Q: What surface does this minibinder cover on its target, a bacterial GIY-YIG nuclease family protein?

A: It lies across two helical stretches and neighbouring loops, where nonpolar patches are bordered by charged side chains. All structures and binding effects here are computed, not measured.

Q: The target sequence is: MHYEQISSLEEFLSQVEKRLLDPEQRVSVSFPATATAPWDADALAHANTSILKSVSGSANVYAIFTGECGEAERSLRYFGKTTRKLARQRIRNHLFRKSEQTGSKLAEVLAHTTGGGTVEIAWIEVHPESLRNYLEEELIIRHPEADWNRENGRKTNTSSEALGLALEDTAT

The starting binder is: MSEEEREAHRRDRNGVAQALWGLELEAEQLSDDVLLRFVRVAQRAAEGEEEARRLARRALAILRREYERRRRERARRSQ

Modelled complex:
């Protein structure tokens, strides 16, 4: 079966993409030293109350970006989805809190912030809310560079080669 | 040892402890880029105090095991 109105849906996808990837829509996530050494999820959530309030009841699709210490360039890392009702909890659990659920991005956040890097997030509300599923899937397909999405995380041979070389360097 | 060197060692110890926490949870789910970043954190910590060296050895053991698992998977798929 072929959906004859697919061009309208693809246009909506492109509009969502443009909004999520607009540098002016990105919000910096705060990782103060007093909350990261040792890591304190409650203190981190408190330091980011304005972000968590803004996503609550409002976010359906979101994107995570990282930057290296002292650099202006940001790298797209991840697309995620949530119901608006659960957005605060889901984003908090990705960024700050260890979760028993698979798919949390906390380890990736730790890896970048421990090196002095930055984390930014952008989000969008979509209607109907069920479109979040289509949008997230298609955004991941369009953006293989989003390597925190499991579909993409092992596709780069450059990182695999560098990992092997670094591990050989640790052998005595 | 200067105060700056002591501070750097404390940061490296805390960094490898945080890395170990993430690795013990879900090393198999992490990208090669993230694993590489954790190797570099562990390498710096391995040059520090005994506690940091012990944590670094644990982190590197997990990292090496996961790297070898990925290598075997790639070899199996190419057959």
């Amino acid at each position: 079966m072929h959906y004859e109105q697919i061009s309208s849906l693809e246009e909506f996808l492109s509009q969502v993409e443009k909004r999520l990837l607009d540098p002016e829509q990105r919000v910096s996530v705060s990782f103060p030293a007093t909350a990261t050494a040792p890591w304190d999820a409650d203190a981190l959530a408190h330091a980011n109350t304005s972000i968590l309030k803004s996503v609550s009841g409002s976010a359906n699709v979101y994107a995570i970006f990282t930057g290296e210490c002292g650099e202006a360039e940001r790298s797209l890392r991840y697309f995620g989805k949530t119901t608006r009702k659960l957005a605060r909890q889901r984003i908090r659990n990705h960024l700050f809190r260890k979760s028993e659920q698979t798919g949390s991005k906390l380890a990736e956040v730790l890896a970048h912030t421990t090196g002095g890097g930055t984390v930014e997030i952008a989000w969008i509300e979509v209607h109907p809310e069920s479109l979040r599923n289509y949008l997230e899937e298609e955004l991941i397909i369009r953006h293989p560079e989003a390597d925190w999405n499991r579909e993409n995380g092992r596709k780069t041979n450059t990182s695999s080669e560098a990992l092997g070389l670094a591990l050989e360097d640790t052998a005595t | 040892m200067s105060e700056e060197e002591r501070e750097a060692h404390r940061r490296d110890r805390n960094g490898v402890a945080q890395a170990l926490w993430g690795l013990e949870l879900e090393a198999e789910q992490l990208s090669d880029d993230v694993l590489l970043r954790f190797v570099r954190v562990a390498q710096r910590a391995a040059e520090g105090e005994e506690e940091a060296r012990r944590l670094a050895r644990r982190a590197l053991a997990i990292l090496r095991r996961e790297y070898e698992r990925r290598r075997r998977e790639r070899a199996r798929r190419s057959q």

In the first trial, does changing binder glutamate 26 to tyrosine make the association less stable?

A: No, predicted stability is about the same. In its binder loop, Glu26 only grazes target Gly103, whereas tyrosine rests against target Lys98 and Leu106. Contacts elsewhere are both gained and lost, perhaps cancelling any benefit. The starting binder remains the best design so far.

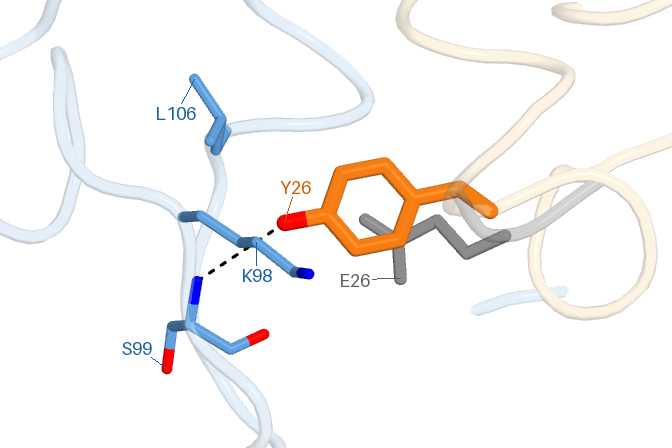
Glutamate 26 (gray) to tyrosine (orange), with target Lys98, Ser99 and Leu106 (blue). Here and below, any dashes link polar atoms that lie close in one sampled model; the text counts only contacts that most of the models share.

Q: Does changing binder arginine 70 to lysine improve recognition of the target?

A: No, predicted recognition worsens greatly. Arg70, in the binder's third helix, lies against target Arg154 despite their shared charge. Lysine yields no reliable binding arrangement and is dropped. It keeps the charge, so charge alone seems insufficient here.

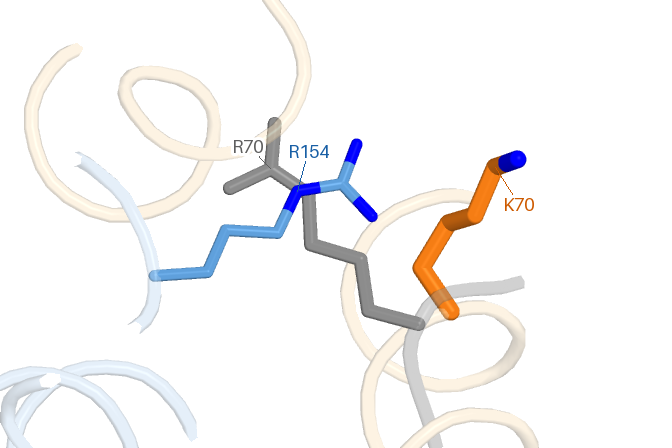
Arginine 70 to lysine, with target Arg154.

Q: What does changing binder arginine 70 to alanine do to affinity?

A: It lowers predicted affinity, so Arg70 stays. Alanine removes the potential repulsion with target Arg154 but makes no lasting contact. Arginines can stack their flat ends together, which may be what both replacements lack, though it does not explain why lysine fares worse.

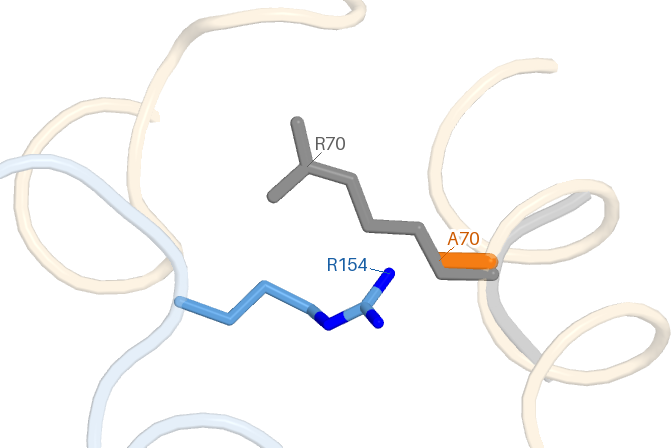
Arginine 70 to alanine, with target Arg154.

Q: Does changing binder glutamate 28 to alanine destabilize the association?

A: No, computed stability is about the same. This loop residue loses its backbone hydrogen bond to target Arg154, and the binder shifts, trading other contacts. That bond appears dispensable, but without a gain the change is not kept.

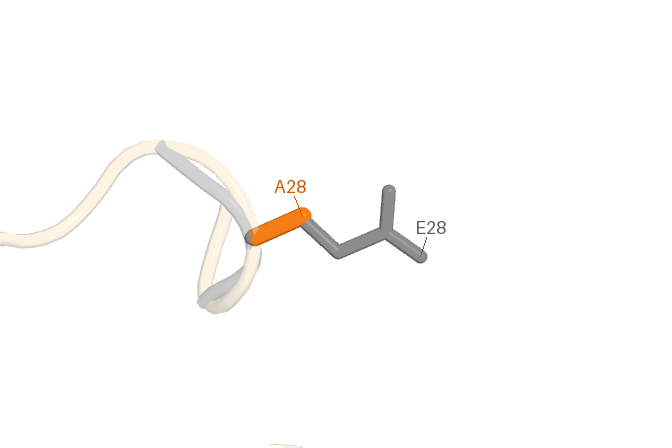
Glutamate 28 to alanine, with no target residue near enough to draw.

Q: Does changing binder phenylalanine 38 to valine confer better recognition?

A: No, modelled recognition is far worse. Phe38, in the binder's second helix, covers target Ala111, while the valine variant finds no convincing placement and is discarded. A small target residue probably needs a large partner to fill the space above it.

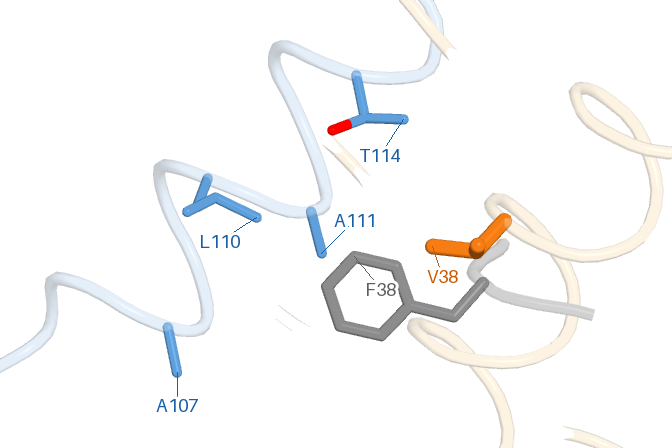
Phenylalanine 38 to valine, with target Ala107, Leu110, Ala111 and Thr114.

Q: How does changing binder serine 31 to asparagine affect affinity?

A: Predicted affinity falls sharply. Ser31, just before the binder's second helix, nestles against target Gly153. With asparagine, no dependable complex emerges. Such a close approach may leave little room for a larger side chain, and serine stays.

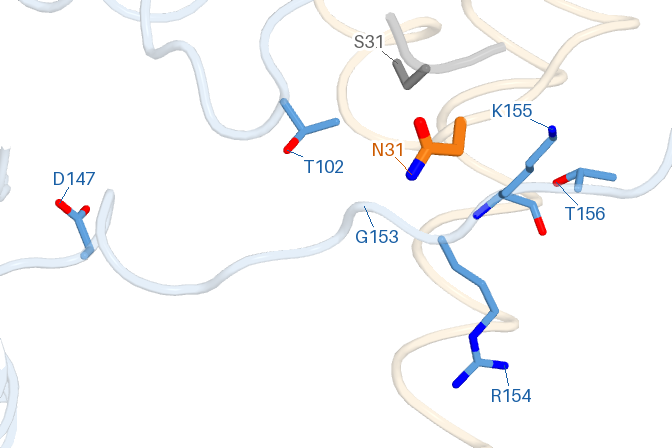
Serine 31 to asparagine, with target Thr102, Asp147 and Gly153 through Thr156.

Q: Does changing binder glutamine 29 to asparagine make the association less stable?

A: No, stability is expected to be similar. Both amides touch target Arg150 from the binder's loop and hydrogen-bond to it, though with asparagine the bond involves the backbone. That preserved contact may explain the tolerance. The starting binder is still the best design so far.

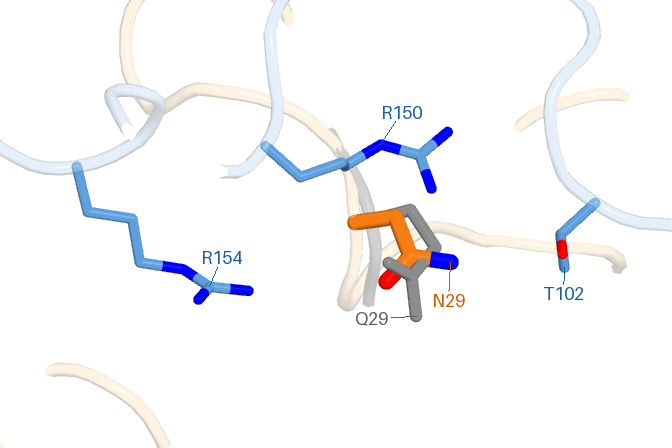
Glutamine 29 to asparagine, with target Thr102, Arg150 and Arg154.

Q: Does changing binder glutamine 18 to asparagine improve recognition?

A: Yes, predicted recognition improves. Gln18, in the binder's first helix, hydrogen-bonds to the backbone of target Thr36. Asparagine bonds to target Lys98 instead, and both lean on target Leu110. Binder Leu25 also gains contact with target Glu100. Engaging the lysine may seat this helix better, and the variant becomes the best design so far.

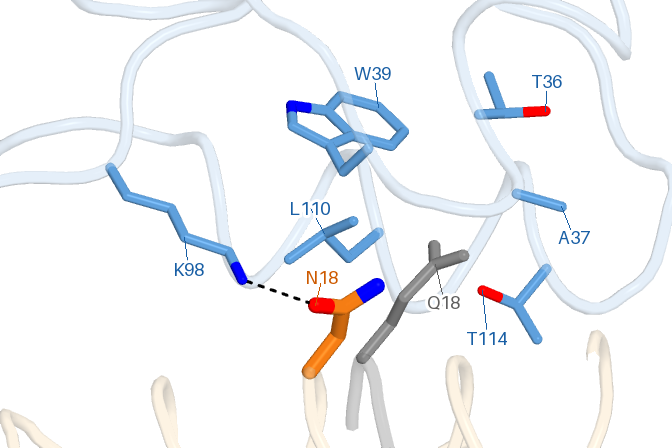
Glutamine 18 to asparagine, with target Thr36, Ala37, Trp39, Lys98, Leu110 and Thr114.

Q: With Asn18 in place, what does changing binder glutamate 66 to phenylalanine do to affinity?

A: It greatly lowers computed affinity and is not kept. Glu66, in the third helix, forms a salt bridge with target Arg154, whereas phenylalanine has no consistent partner. Binder Arg69 and Arg70 are also near that arginine, so the acid probably offsets a cluster of positive charge.

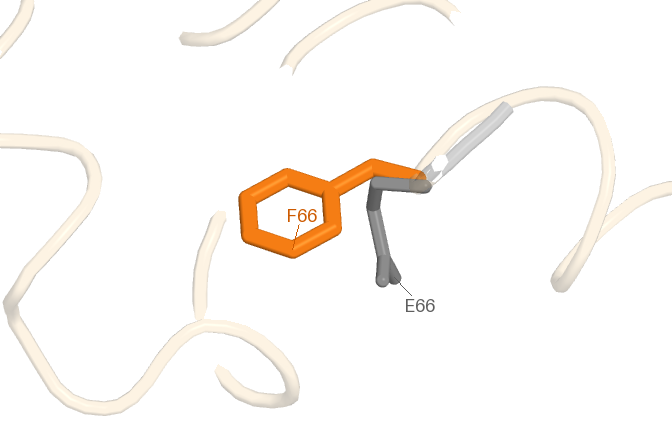
Glutamate 66 to phenylalanine, with no target residue near enough to draw.

Q: Does changing binder phenylalanine 38 to leucine destabilize the association?

A: Yes, the modelled association is much less stable. In the best design so far, Phe38 spans target Ala107 and Ala111, but leucine reaches only Ala111. Together with valine, this suggests that being nonpolar is not enough and the ring's breadth matters. Phe38 stays.

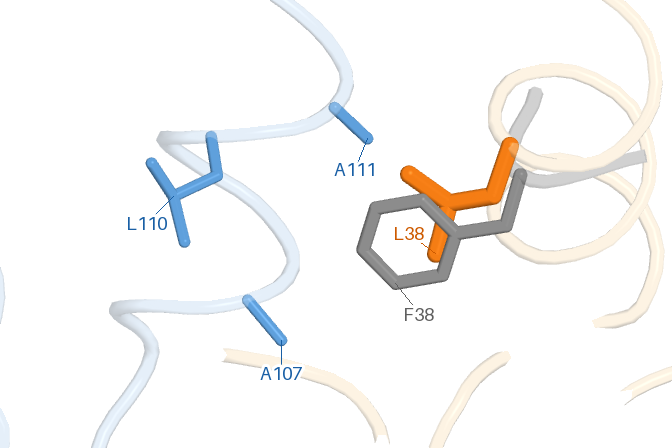
Phenylalanine 38 to leucine, with target Ala107, Leu110 and Ala111.

Q: Does changing binder leucine 36 to tyrosine confer better recognition?

A: No, predicted recognition worsens, so Leu36 stays. From the second helix it meets target Ala162 and Leu163. Tyrosine keeps both and adds target Ala166, but neighbouring binder Arg37 loses its hydrogen bond to target His112. The bulkier ring may disturb how the helix sits.

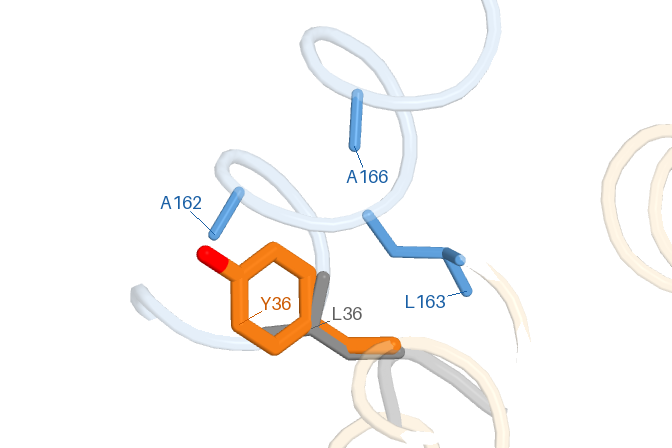
Leucine 36 to tyrosine, with target Ala162, Leu163 and Ala166.

Q: What does changing binder valine 34 to glutamate do to affinity?

A: Nothing meaningful; predicted affinity holds steady. Val34, in the second helix, touches target Glu108. Glutamate also reaches target Ala111 and hydrogen-bonds to target His112 and Trp148. However, binder Asp33 loses its salt bridge with target Arg77, among other shifts, which may offset the gains. The change is not carried forward.

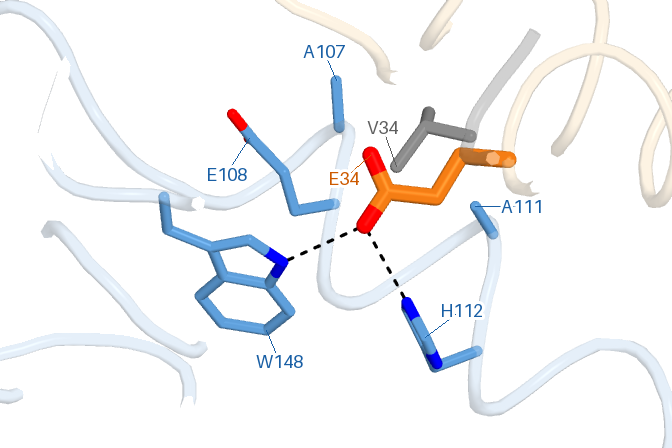
Valine 34 to glutamate, with target Ala107, Glu108, Ala111, His112 and Trp148.

Q: Does changing binder serine 31 to glutamine make the association less stable?

A: Yes, it is predicted to be far less stable. Serine fits against target Gly153, but glutamine, like asparagine, leaves the binder without a trustworthy position. Both amides are larger, which supports the idea of tight space. Ser31 is retained.

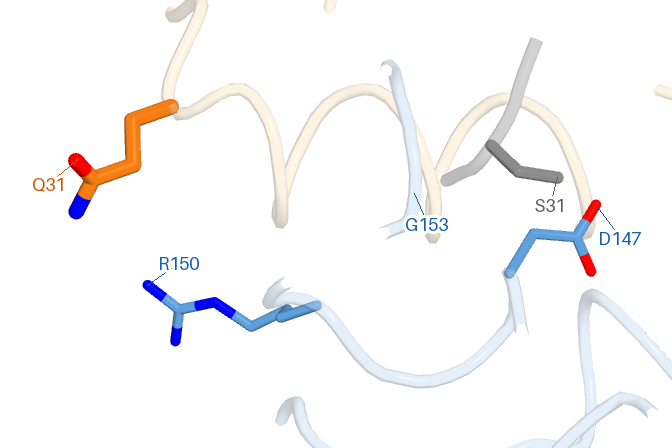
Serine 31 to glutamine, with target Asp147, Arg150 and Gly153.

Q: Does changing binder asparagine 18 to glutamate improve recognition?

A: Yes, computed recognition improves. The hydrogen bond to target Lys98 becomes a salt bridge, and contact with target Leu110 persists. Binder Glu26 also gains a hydrogen bond to the backbone of target Gly103. The progression from glutamine through asparagine to glutamate suggests that pairing with the lysine matters, especially through opposite charge. This is now the best design so far.

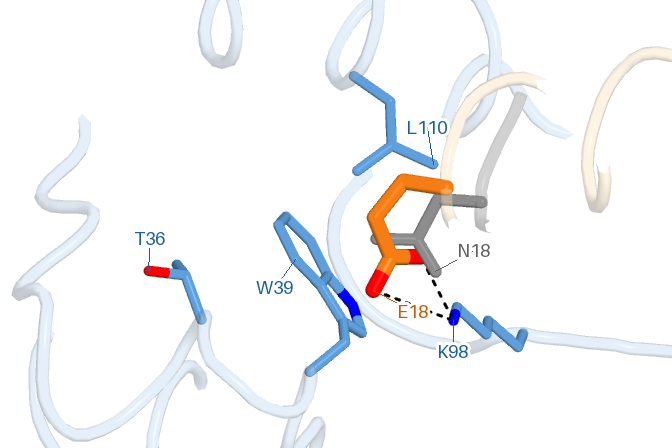
Asparagine 18 to glutamate, with target Thr36, Trp39, Lys98 and Leu110.

Q: How does changing binder tryptophan 21 to arginine affect affinity?

A: It sharply lowers predicted affinity. Trp21, in the first helix, spreads across target Lys98, Leu106, Ala107 and Leu110. Arginine keeps only Lys98, placing like charges together, and binder Glu18 loses its salt bridge. Lost nonpolar cover and repulsion probably both contribute, and Trp21 stays.

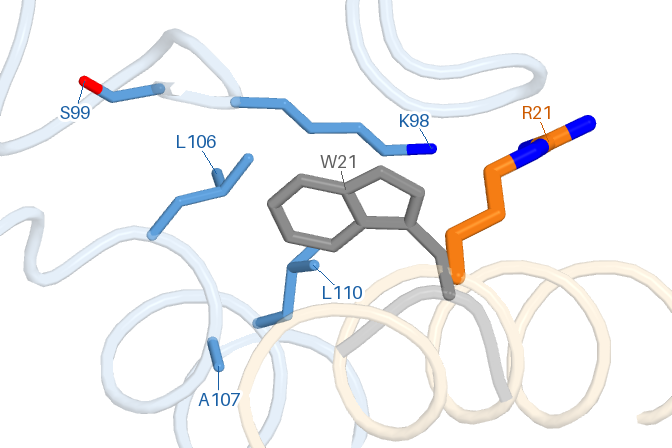
Tryptophan 21 to arginine, with target Lys98, Ser99, Leu106, Ala107 and Leu110.

Q: Which design is best overall?

A: The one whose only difference from the start is glutamine 18 to glutamate. It is predicted to bind far better, with a confidently modelled interface.

Its sequence is: MSEEEREAHRRDRNGVAEALWGLELEAEQLSDDVLLRFVRVAQRAAEGEEEARRLARRALAILRREYERRRRERARRSQ

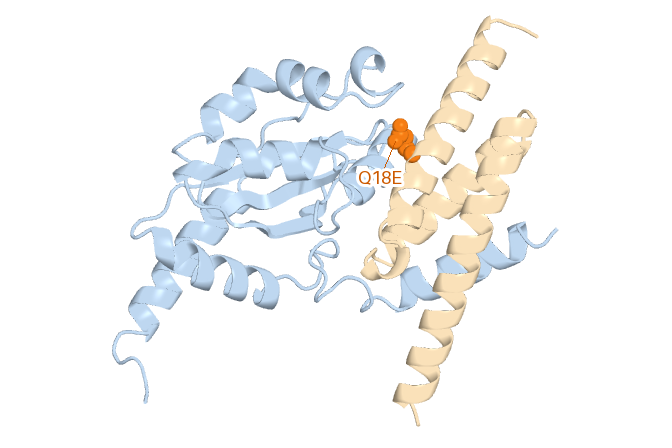
The final complex, with the target pale blue, the binder pale orange and binder Glu18 as orange spheres.

Q: What does this target want from a binder?

A: The predictions favor broad aromatic side chains at binder positions 21 and 38, covering the target's nonpolar patch from Leu106 to Ala111. They favor acids facing the target's positive residues, with binder Glu18 at Lys98 and binder Glu66 at Arg154. They also prefer a small serine at binder position 31, leucine at 36 and arginine at 70.

They disfavor smaller aliphatic residues at binder position 38, larger amides at 31, tyrosine at 36, arginine at 21, lysine or alanine at 70, and trading the acid at 66 for a nonpolar ring. Binder positions 26, 28, 29 and 34 tolerate the replacements tried, but extra contacts alone do not ensure stronger predicted binding.